Mutating a nanobody against a bacterial acetyltransferase-like enzyme

The target, an acetyltransferase-like enzyme of the isoleucine patch superfamily: MRTPLPVDDLPVGCGISAAEFAALTCYCNASDNGPDDERRARLLGFGNGVKVAPGAIIRIGDNEIGENSFIGLYAYLNGDVRIGRNVLIGPHCSLLAGNHRFDPATQAFTRRDLARPITVGDGTWLGSGCTVTNGVAVGRCNLICANAVITRDTPDYAIMAGTPARQIGRIDPETGDYIWFDRKTEESR

The starting binder, a nanobody: EVQLVESGGGLVQPGGSLRLSCAASGVTFRVITSGWFRQAPGKGREFVATHRSTRRTSRTNYADSVKGRFTISRDNAGNSVYLQMNSLRAEDTAVYYCLFLIQIDEDTYENRYYWGQGTQVTVSS

Here is the predicted structure of the unmutated complex.
């Protein structure tokens, strides 16, 4: 039974003890939470080496997350989203397979419109803060640079950057080297 | 309205078996995951097992403390979940809660968790 605390000792938030607050704060700042990420994935019903970092929201119905994939801190996956194997989803990524249509009669966007699936190919890494919009197929073995907004399908082994994203290079599947696109053809010399 | 009916708890000797059942009614679209949690006196609610159906297969996951002794399963319609508990031990004594994650909207993928009222399992000599 908890003893009433003086006002200055009250925990943050009604009903949370000082001990619970400290535990939550320490947990959110721990860097060694790998076993918890796997435990979290098991709780959500995923398997085969899937890991889910704290704060991730995964509302993908009966879709799978491919083996050994990582869903990063505070990622938001909603709708018909299909994640391949060995995919790394960076923190704060948003994959939203949903759509709204502007209705001229109400001058507002509808709650529902035709949604199309998002797919992320095996081996792709989405950097921190990336967005993938409705109906996009991200290819295999992509490097999606931080804060990129992917609005169109990407080829395999692409390096994508920007808002909206464009291809700025590729990954050599034989060597693993990053090959940046040559800007010489775009410049007047 | 989604309603969950749990059954199968009781008193059993160590080494014995019990089978828990949980049936959901009023499911509006699709059960995604079902599972079992338990809460021993003075402790927090802890994970026991989950069963998740995907488009191609199903997956089960177990807490390490029950692996090999407990088996989760679902009926073909997916509206009932079962927990077969074998080789029961005193530390398995707890209130067992079923859990259903139900997708309630086909298009928006809105979902909700529904918890059973709990069924007591007591393992005692």
């Amino acid at each position: 039974m908890r003893t009433p605390l003086p006002v200055d000792d009250l925990p943050v938030g009604c009903g949370i003890s000082a001990a619970e607050f400290a535990a939550l704060t320490c947990y959110c700042n721990a860097s060694d939470n790998g076993p918890d990420d796997e435990r979290r994935a098991r709780l959500l019903g995923f398997g085969n080496g899937v890991k889910v970092a704290p704060g991730a929201i995964i509302r993908i119905g009966d879709n799978e997350i491919g083996e050994n994939s990582f869903i990063g801190l505070y990622a938001y996956l909603n709708g018909d989203v299909r994640i391949g194997r060995n995919v790394l989803i960076g923190p704060h990524c948003s994959l939203l397979a949903g759509n709204h249509r502007f209705d001229p009669a109400t001058q507002a966007f509808t709650r529902r419109d035709l949604a199309r699936p998002i797919t992320v190919g095996d081996g792709t890494w989405l950097g921190s803060g990336c967005t993938v919009t409705n109906g996009v197929a991200v290819g295999r073995c992509n490097l999606i640079c931080a804060n990129a907004v992917i609005t169109r399908d990407t080829p395999d082994y692409a390096i994508m950057a920007g808002t909206p994203a464009r291809q700025i290079g590729r990954i050599d599947p034989e060597t693993g080297d990053y090959i940046w696109f040559d800007r010489k053809t775009e410049e007047s010399r | 309205e989604v309603q969950l009916v749990e059954s199968g708890g009781g008193l059993v000797q160590p080494g014995g078996s019990l089978r828990l059942s949980c049936a959901a009614s009023g499911v509006t679209f699709r059960v995604i995951t079902s599972g079992w949690f338990r809460q021993a006196p003075g402790k927090g609610r802890e994970f026991v097992a989950t069963h998740r159906s995907t488009r191609r297969t199903s997956r089960t996951n177990y807490a390490d403390s029950v692996k090999g002794r407990f088996t989760i399963s679902r009926d073909n319609a997916g509206n009932s979940v079962y927990l077969q508990m074998n080789s029961l031990r005193a530390e398995d004594t707890a209130v067992y809660y079923c859990l259903f994650l139900i997708q309630i909207d086909e298009d928006t993928y809105e979902n909700r968790y529904y918890w059973g009222q709990g069924t007591q399992v007591t393992v005692s000599s």

The site includes a helical stretch of the target carrying Arg42, Leu43 and Leu44, and the loop that follows it. Alongside lie strand residues Ile58, Arg59 and Asn78, and loops bearing Gly61, Gly79 and the acidic Asp62, Glu64 and Asp80. The binder meets this surface with its three variable loops, CDR1 to CDR3, and part of its framework.

All structures and binding outcomes here are predictions, with no laboratory measurements behind them. Residues are numbered sequentially along each chain, not by an antibody scheme. Each trial mutates the running best, initially the starting binder, and is compared with it.

1. Q: Binder Asn111, in CDR3, only grazes target Arg59. What does N111D do? A: It brings a large predicted loss and is not kept. The variant cannot be placed on the target with confidence, so there are no new contacts to read. An acid near an arginine might look attractive, and the faint original contact does not explain the loss.

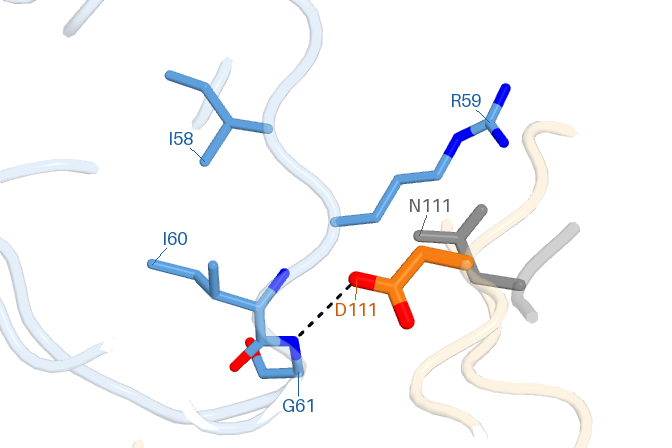
N111D near target Ile58, Arg59, Ile60 and Gly61, with the old side chain gray, the new one orange and target residues blue. Only one of the repeated predictions is pictured each time, with dashes for its possible hydrogen bonds; the text goes by what most predictions agree on, which may be fewer bonds.

2. Q: Binder Arg52, in CDR2, lies against target Gly45 and Phe46 and hydrogen-bonds to the backbone of Gly61 and Asn63. How does R52N fare? A: Predicted binding is reduced, and arginine stays. No reliable model of the complex emerges. Asparagine is probably too short to bridge the two target loops as arginine does.

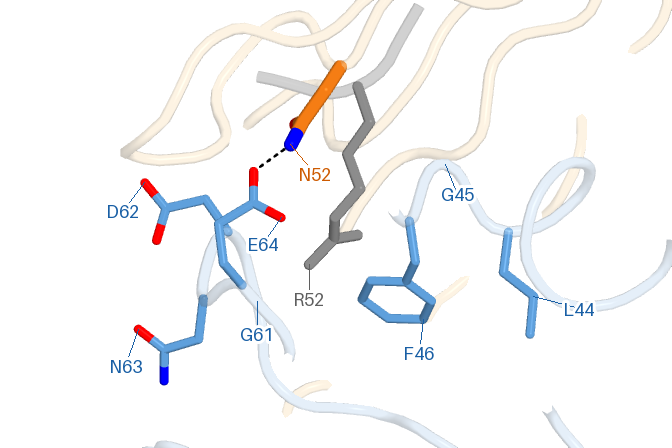
R52N with target Gly45, Phe46, Gly61, Asn63 and their neighbors.

3. Q: Binder Thr57, in CDR2, makes marginal contact with target Glu64. What follows from T57N? A: The mutation is predicted to be neutral and is not carried forward. Asparagine likewise just brushes Glu64. Elsewhere, binder Thr33 gains a hydrogen bond to the target's Leu44 backbone, while binder Arg59 leaves target Phe46. The position seems peripheral enough to take either small polar residue.

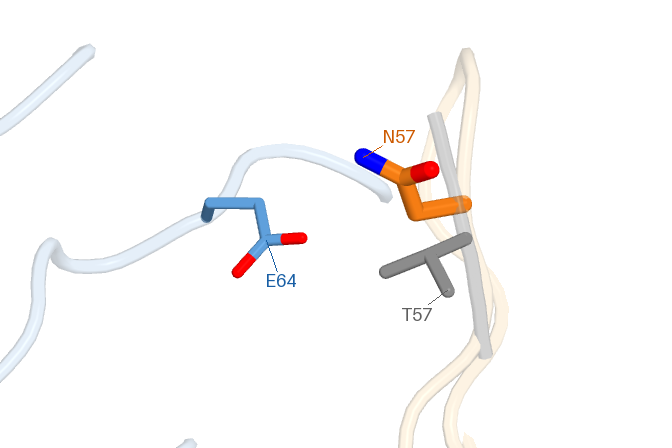
T57N beside target Glu64.

4. Q: Binder Thr50, in CDR2, lightly touches target Arg42, Leu43 and Gly45. What is the effect of T50Y? A: It is predicted to destabilize the complex greatly, so threonine remains. The variant has no dependable binding geometry. A plausible inference is that a tyrosine ring cannot fit the space that threonine occupies next to the target helix.

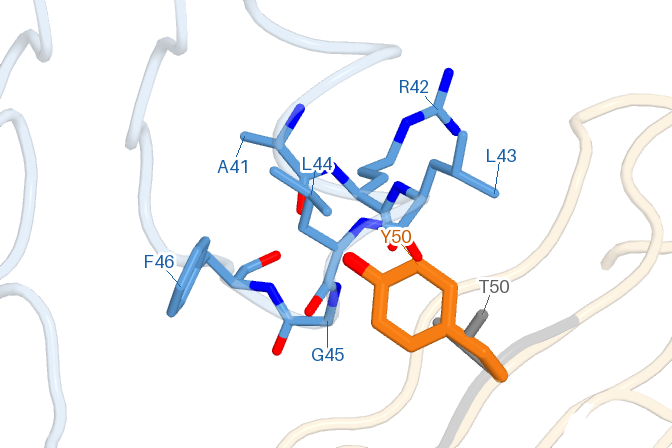
T50Y laid onto the earlier design's pose, with target residues Ala41 through Phe46.

5. Q: Binder Leu99, in CDR3, has no consistent contact with the target. What happens with L99Y? A: Predicted binding is greatly improved, and this becomes the running best. Tyr99 rests against target Leu43 and hydrogen-bonds to its backbone. Binder Thr33 now contacts target Leu44 and bonds to its backbone, and binder Phe47 meets target Arg42. Binder Asn61 loses its packing with that arginine, and binder Arg55 its salt bridge to target Asp62. Tyrosine probably spans a gap that leucine cannot, anchoring the helix through its hydroxyl.

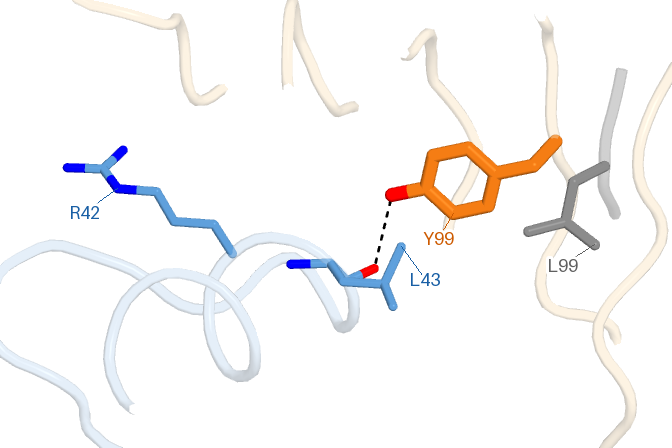
L99Y beside target Arg42 and Leu43.

6. Q: Binder Ser53, in CDR2, scarcely reaches target Asp62. How does S53R compare? A: Predicted binding is essentially unchanged, and serine is retained. Arg53 also hardly touches the aspartate. Binder Ile32 gains contact with that residue, and binder Arg55 trades packing against it for a salt bridge. The added charge forms no pair of its own, which may be why it adds nothing.

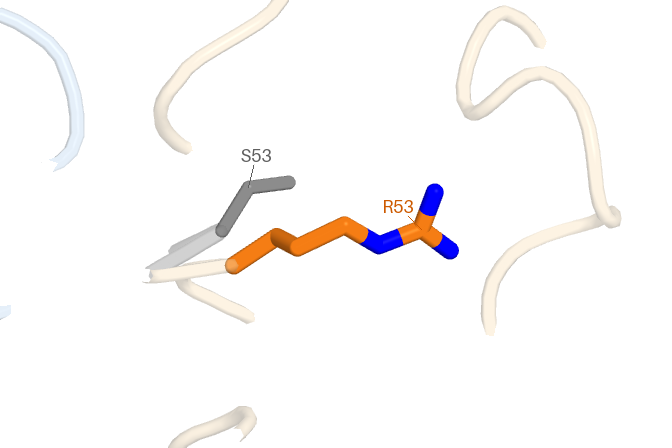
S53R, with no target residue close enough to be drawn.

7. Q: Binder Tyr99 contacts target Leu43 and hydrogen-bonds to its backbone. What does Y99M do? A: The predicted effect is strongly negative, and tyrosine stays. Methionine finds no lasting target contact, and binder Thr33 and Arg52 lose their bonds to the target's Leu44 backbone. Binder Arg55 regains its salt bridge to target Asp62, apparently without compensating. A flexible chain with no hydroxyl seems unable to hold the helix.

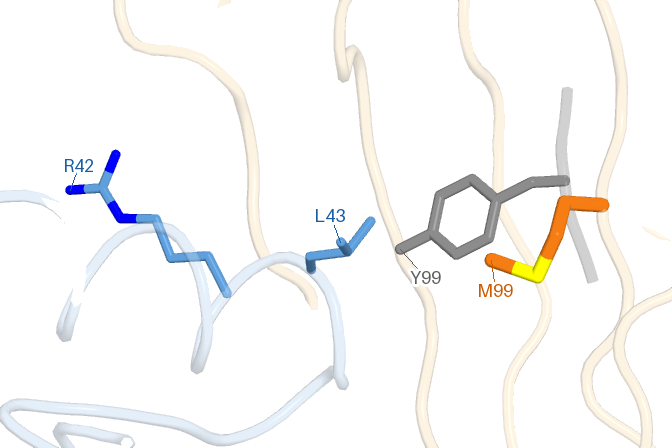
Y99M beside target Arg42 and Leu43.

8. Q: Binder Leu101, in CDR3, brushes target Leu44. What comes of L101R? A: A large predicted loss results, leaving the running best as it is. Arg101 hydrogen-bonds to the backbone of target Ile58, but binder Thr33 loses its hold on target Leu44, and binder Phe47 separates from target Arg42. The long, charged side chain probably gains its bond at the cost of the fit around the helix.

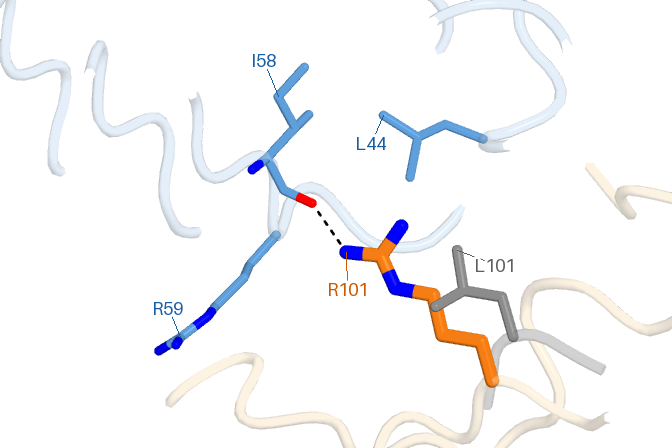
L101R with target Leu44, Ile58 and Arg59.

9. Q: Binder Tyr113, in CDR3, sits against target Leu43. How does Y113L fare? A: It is predicted to be beneficial, making L99Y+Y113L the running best. Leu113 keeps the contact with Leu43. Binder Arg59 loses contact with target Phe46, and the backbone of binder Thr108 loses its bond to target Asn78. The contacts do not explain the gain, though a smaller aliphatic residue may fit more comfortably here.

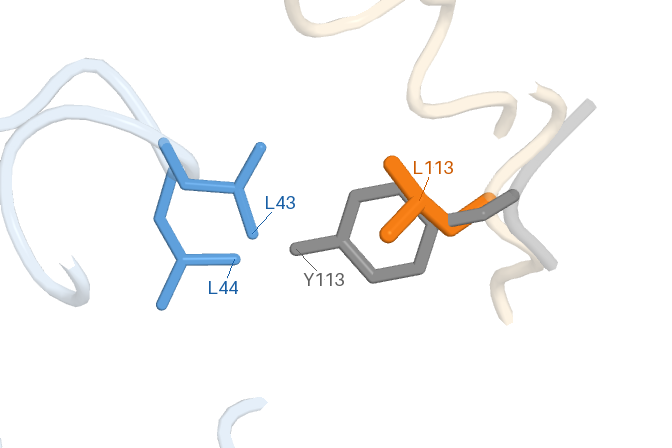
Y113L beside target Leu43 and Leu44.

10. Q: Binder Tyr109, in CDR3, lies across target Arg59, Ile60, Gly61 and Gly79. What is the effect of Y109F? A: Predicted binding stays about the same, and tyrosine is kept. Phenylalanine covers the same residues, while binder Arg59 regains contact with target Phe46. The hydroxyl appears dispensable at this position.

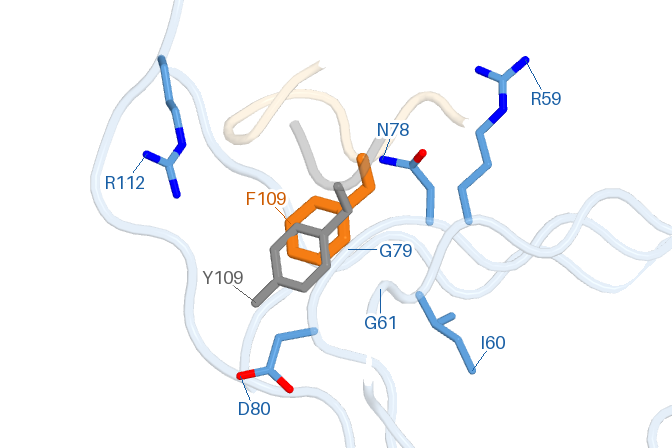
Y109F with target Arg59, Ile60, Gly61, Gly79 and nearby residues.

11. Q: With binder Tyr109 on that same patch, what does Y109K do? A: The mutation is predicted to be deleterious and is dropped. Lysine packs only against target Arg59 and Gly79. CDR2 contacts shift too: binder Thr54 moves from target Glu64 to Asp62, and binder Arg55 gains a salt bridge to target Asp62 but loses its bond to Asn63. A narrow, charged chain probably covers this glycine-rich surface less well than a flat ring.

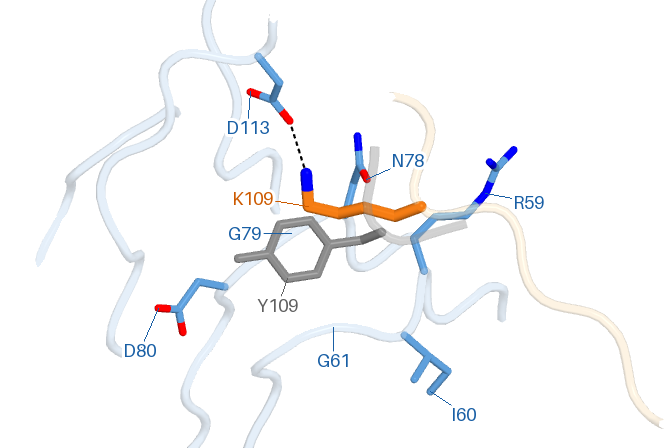
Y109K with target Arg59, Ile60, Gly61, Gly79 and nearby residues.

12. Q: Binder Tyr99 still touches target Leu43 and bonds to its backbone. What happens with Y99L now that binder Leu113 is present? A: Predicted binding is sharply reduced, so Tyr99 remains. Leucine does contact Leu43 this time, but makes no hydrogen bond. Binder Leu113 loses contact with target Leu43 and binder Asn111 its bond to target Ile58, although binder Thr50 gains one to the target's Arg42 backbone. Nonpolar contact alone seems a poor substitute for tyrosine's ring and hydroxyl.

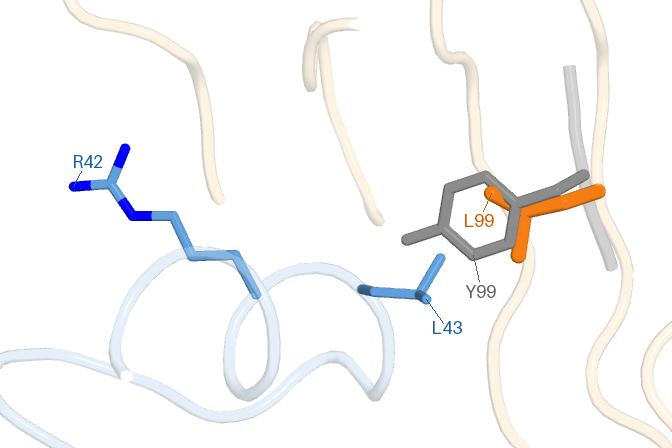
Y99L beside target Arg42 and Leu43.

13. Q: Binder Thr108, in CDR3, now only skims target Asn78. How does T108H compare? A: The predicted effect is negative, and threonine stays. Histidine touches Asn78 just as faintly and no other contact changes, so the interface offers no clear explanation. The β-branched threonine might help shape the loop.

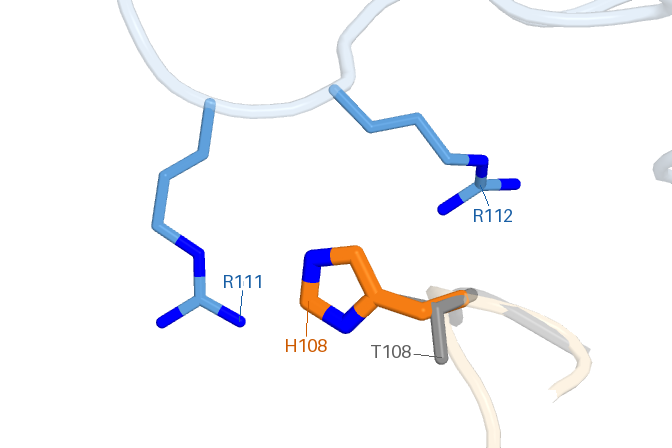
T108H near target Arg111 and Arg112.

14. Q: Binder Ser53 remains at the fringe of target Asp62. What follows from S53Q? A: It is predicted to be neutral and is not adopted. Glutamine makes similarly slight contact, and binder Arg59 picks up target Phe46. Since serine, arginine and glutamine fare alike, this side chain probably contributes little.

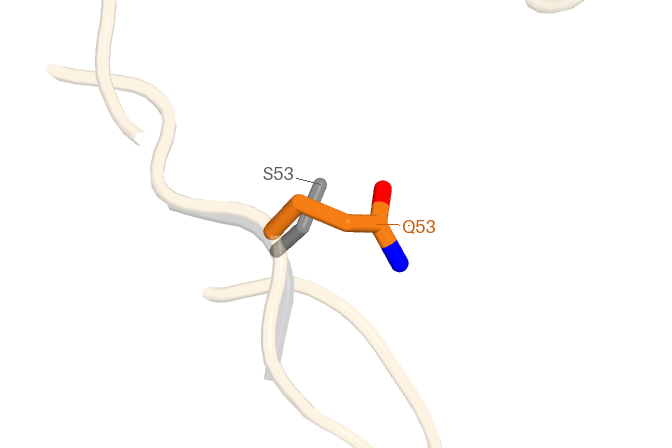
S53Q, with no target residue near enough to be shown.

15. Q: In the running best, binder Asn111 hydrogen-bonds to the backbone of target Ile58. What does N111D do in this setting? A: Predicted binding is about unchanged, and asparagine is retained. Aspartate gives up the bond and only grazes target Ile58 and Arg59. The contrast with trial 1 suggests that L99Y+Y113L secures the interface enough to tolerate the mutation, though neither can be credited separately.

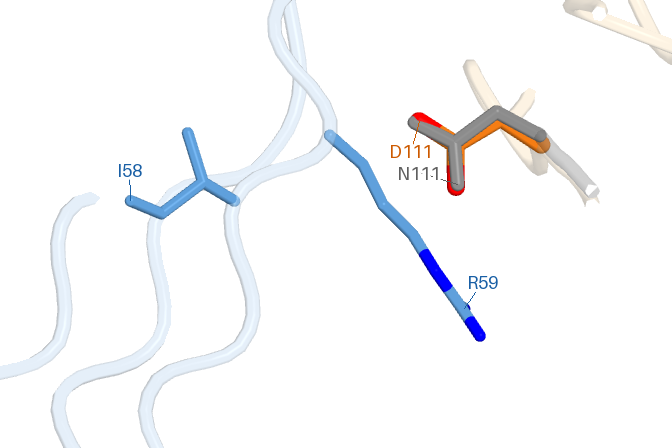
N111D beside target Ile58 and Arg59.

16. Q: Binder Tyr109 covers target Arg59, Ile60, Gly61 and Gly79. How does Y109M fare? A: It gives a predicted loss and is set aside. Met109 bonds through its backbone to target Arg59, but packs only against Ile60 and Gly79. Hydrophobicity without a broad aromatic face appears insufficient.

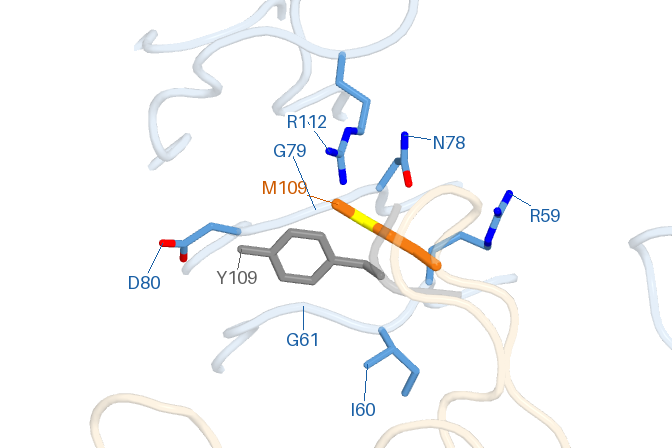
Y109M with target Arg59, Ile60, Gly61, Gly79 and nearby residues.

17. Q: Starting from those same contacts of binder Tyr109, what is the effect of Y109Q? A: It is predicted to destabilize the complex, and tyrosine stays. Glutamine merely brushes target Arg59, Ile60 and Gly79, while binder Thr54 and Arg55 rearrange as they do in trial 11. Loss of the ring's broad contact is again the likely cause.

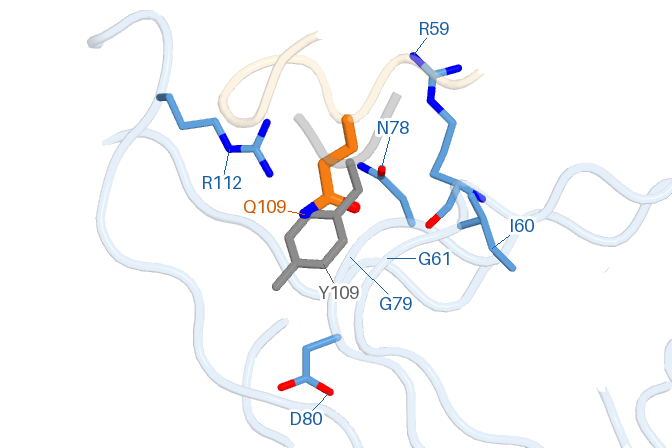
Y109Q with target Arg59, Ile60, Gly61, Gly79 and nearby residues.

The overall best design is L99Y+Y113L, with a confidently modelled interface and a large predicted gain over the start.

Its sequence: EVQLVESGGGLVQPGGSLRLSCAASGVTFRVITSGWFRQAPGKGREFVATHRSTRRTSRTNYADSVKGRFTISRDNAGNSVYLQMNSLRAEDTAVYYCYFLIQIDEDTYENRLYWGQGTQVTVSS

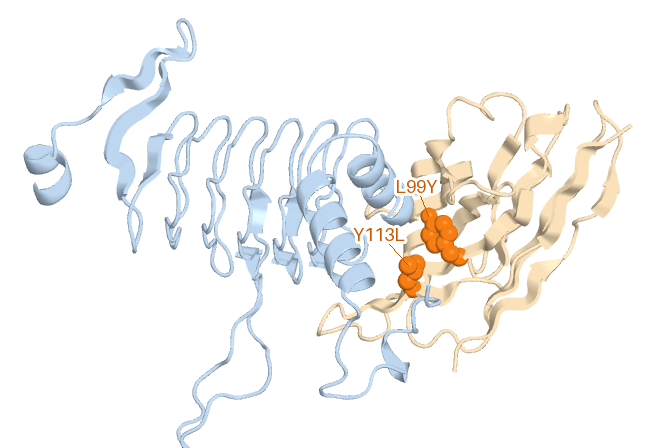
The whole final complex, with the target pale blue, the binder pale orange and the side chains of L99Y+Y113L as orange spheres.

Against this target, the predictions favor a close fit around Leu43 and Leu44 that combines nonpolar packing with hydrogen bonds to the target backbone. Binder position 99 does far better with tyrosine, which supplies both, than with leucine or methionine. Position 113 prefers leucine to tyrosine. Binder Thr33, Phe37, Phe47 and Trp115 complete the modelled grip on the helix, although no trial tests them.

On the target's Arg59, Ile60, Gly61 and Gly79 patch, the predictions favor an aromatic ring at binder position 109, either tyrosine or phenylalanine. They also favor keeping binder Arg52, whose long side chain links the target loops, and Thr108 over histidine. Binder Arg30, Arg55 and Arg59 pair with target Asp62, Asp80 and Glu64, respectively, but their contributions are untested. Binder positions 53 and 57 tolerate the polar replacements tried, with no predicted gain.

The predictions argue against a bulky ring at binder position 50, arginine at 101, and flexible chains in place of the rings at 99 and 109. Aspartate at 111 is tolerated only in the improved background. A new hydrogen bond is not enough for a predicted gain when the surrounding packing is lost.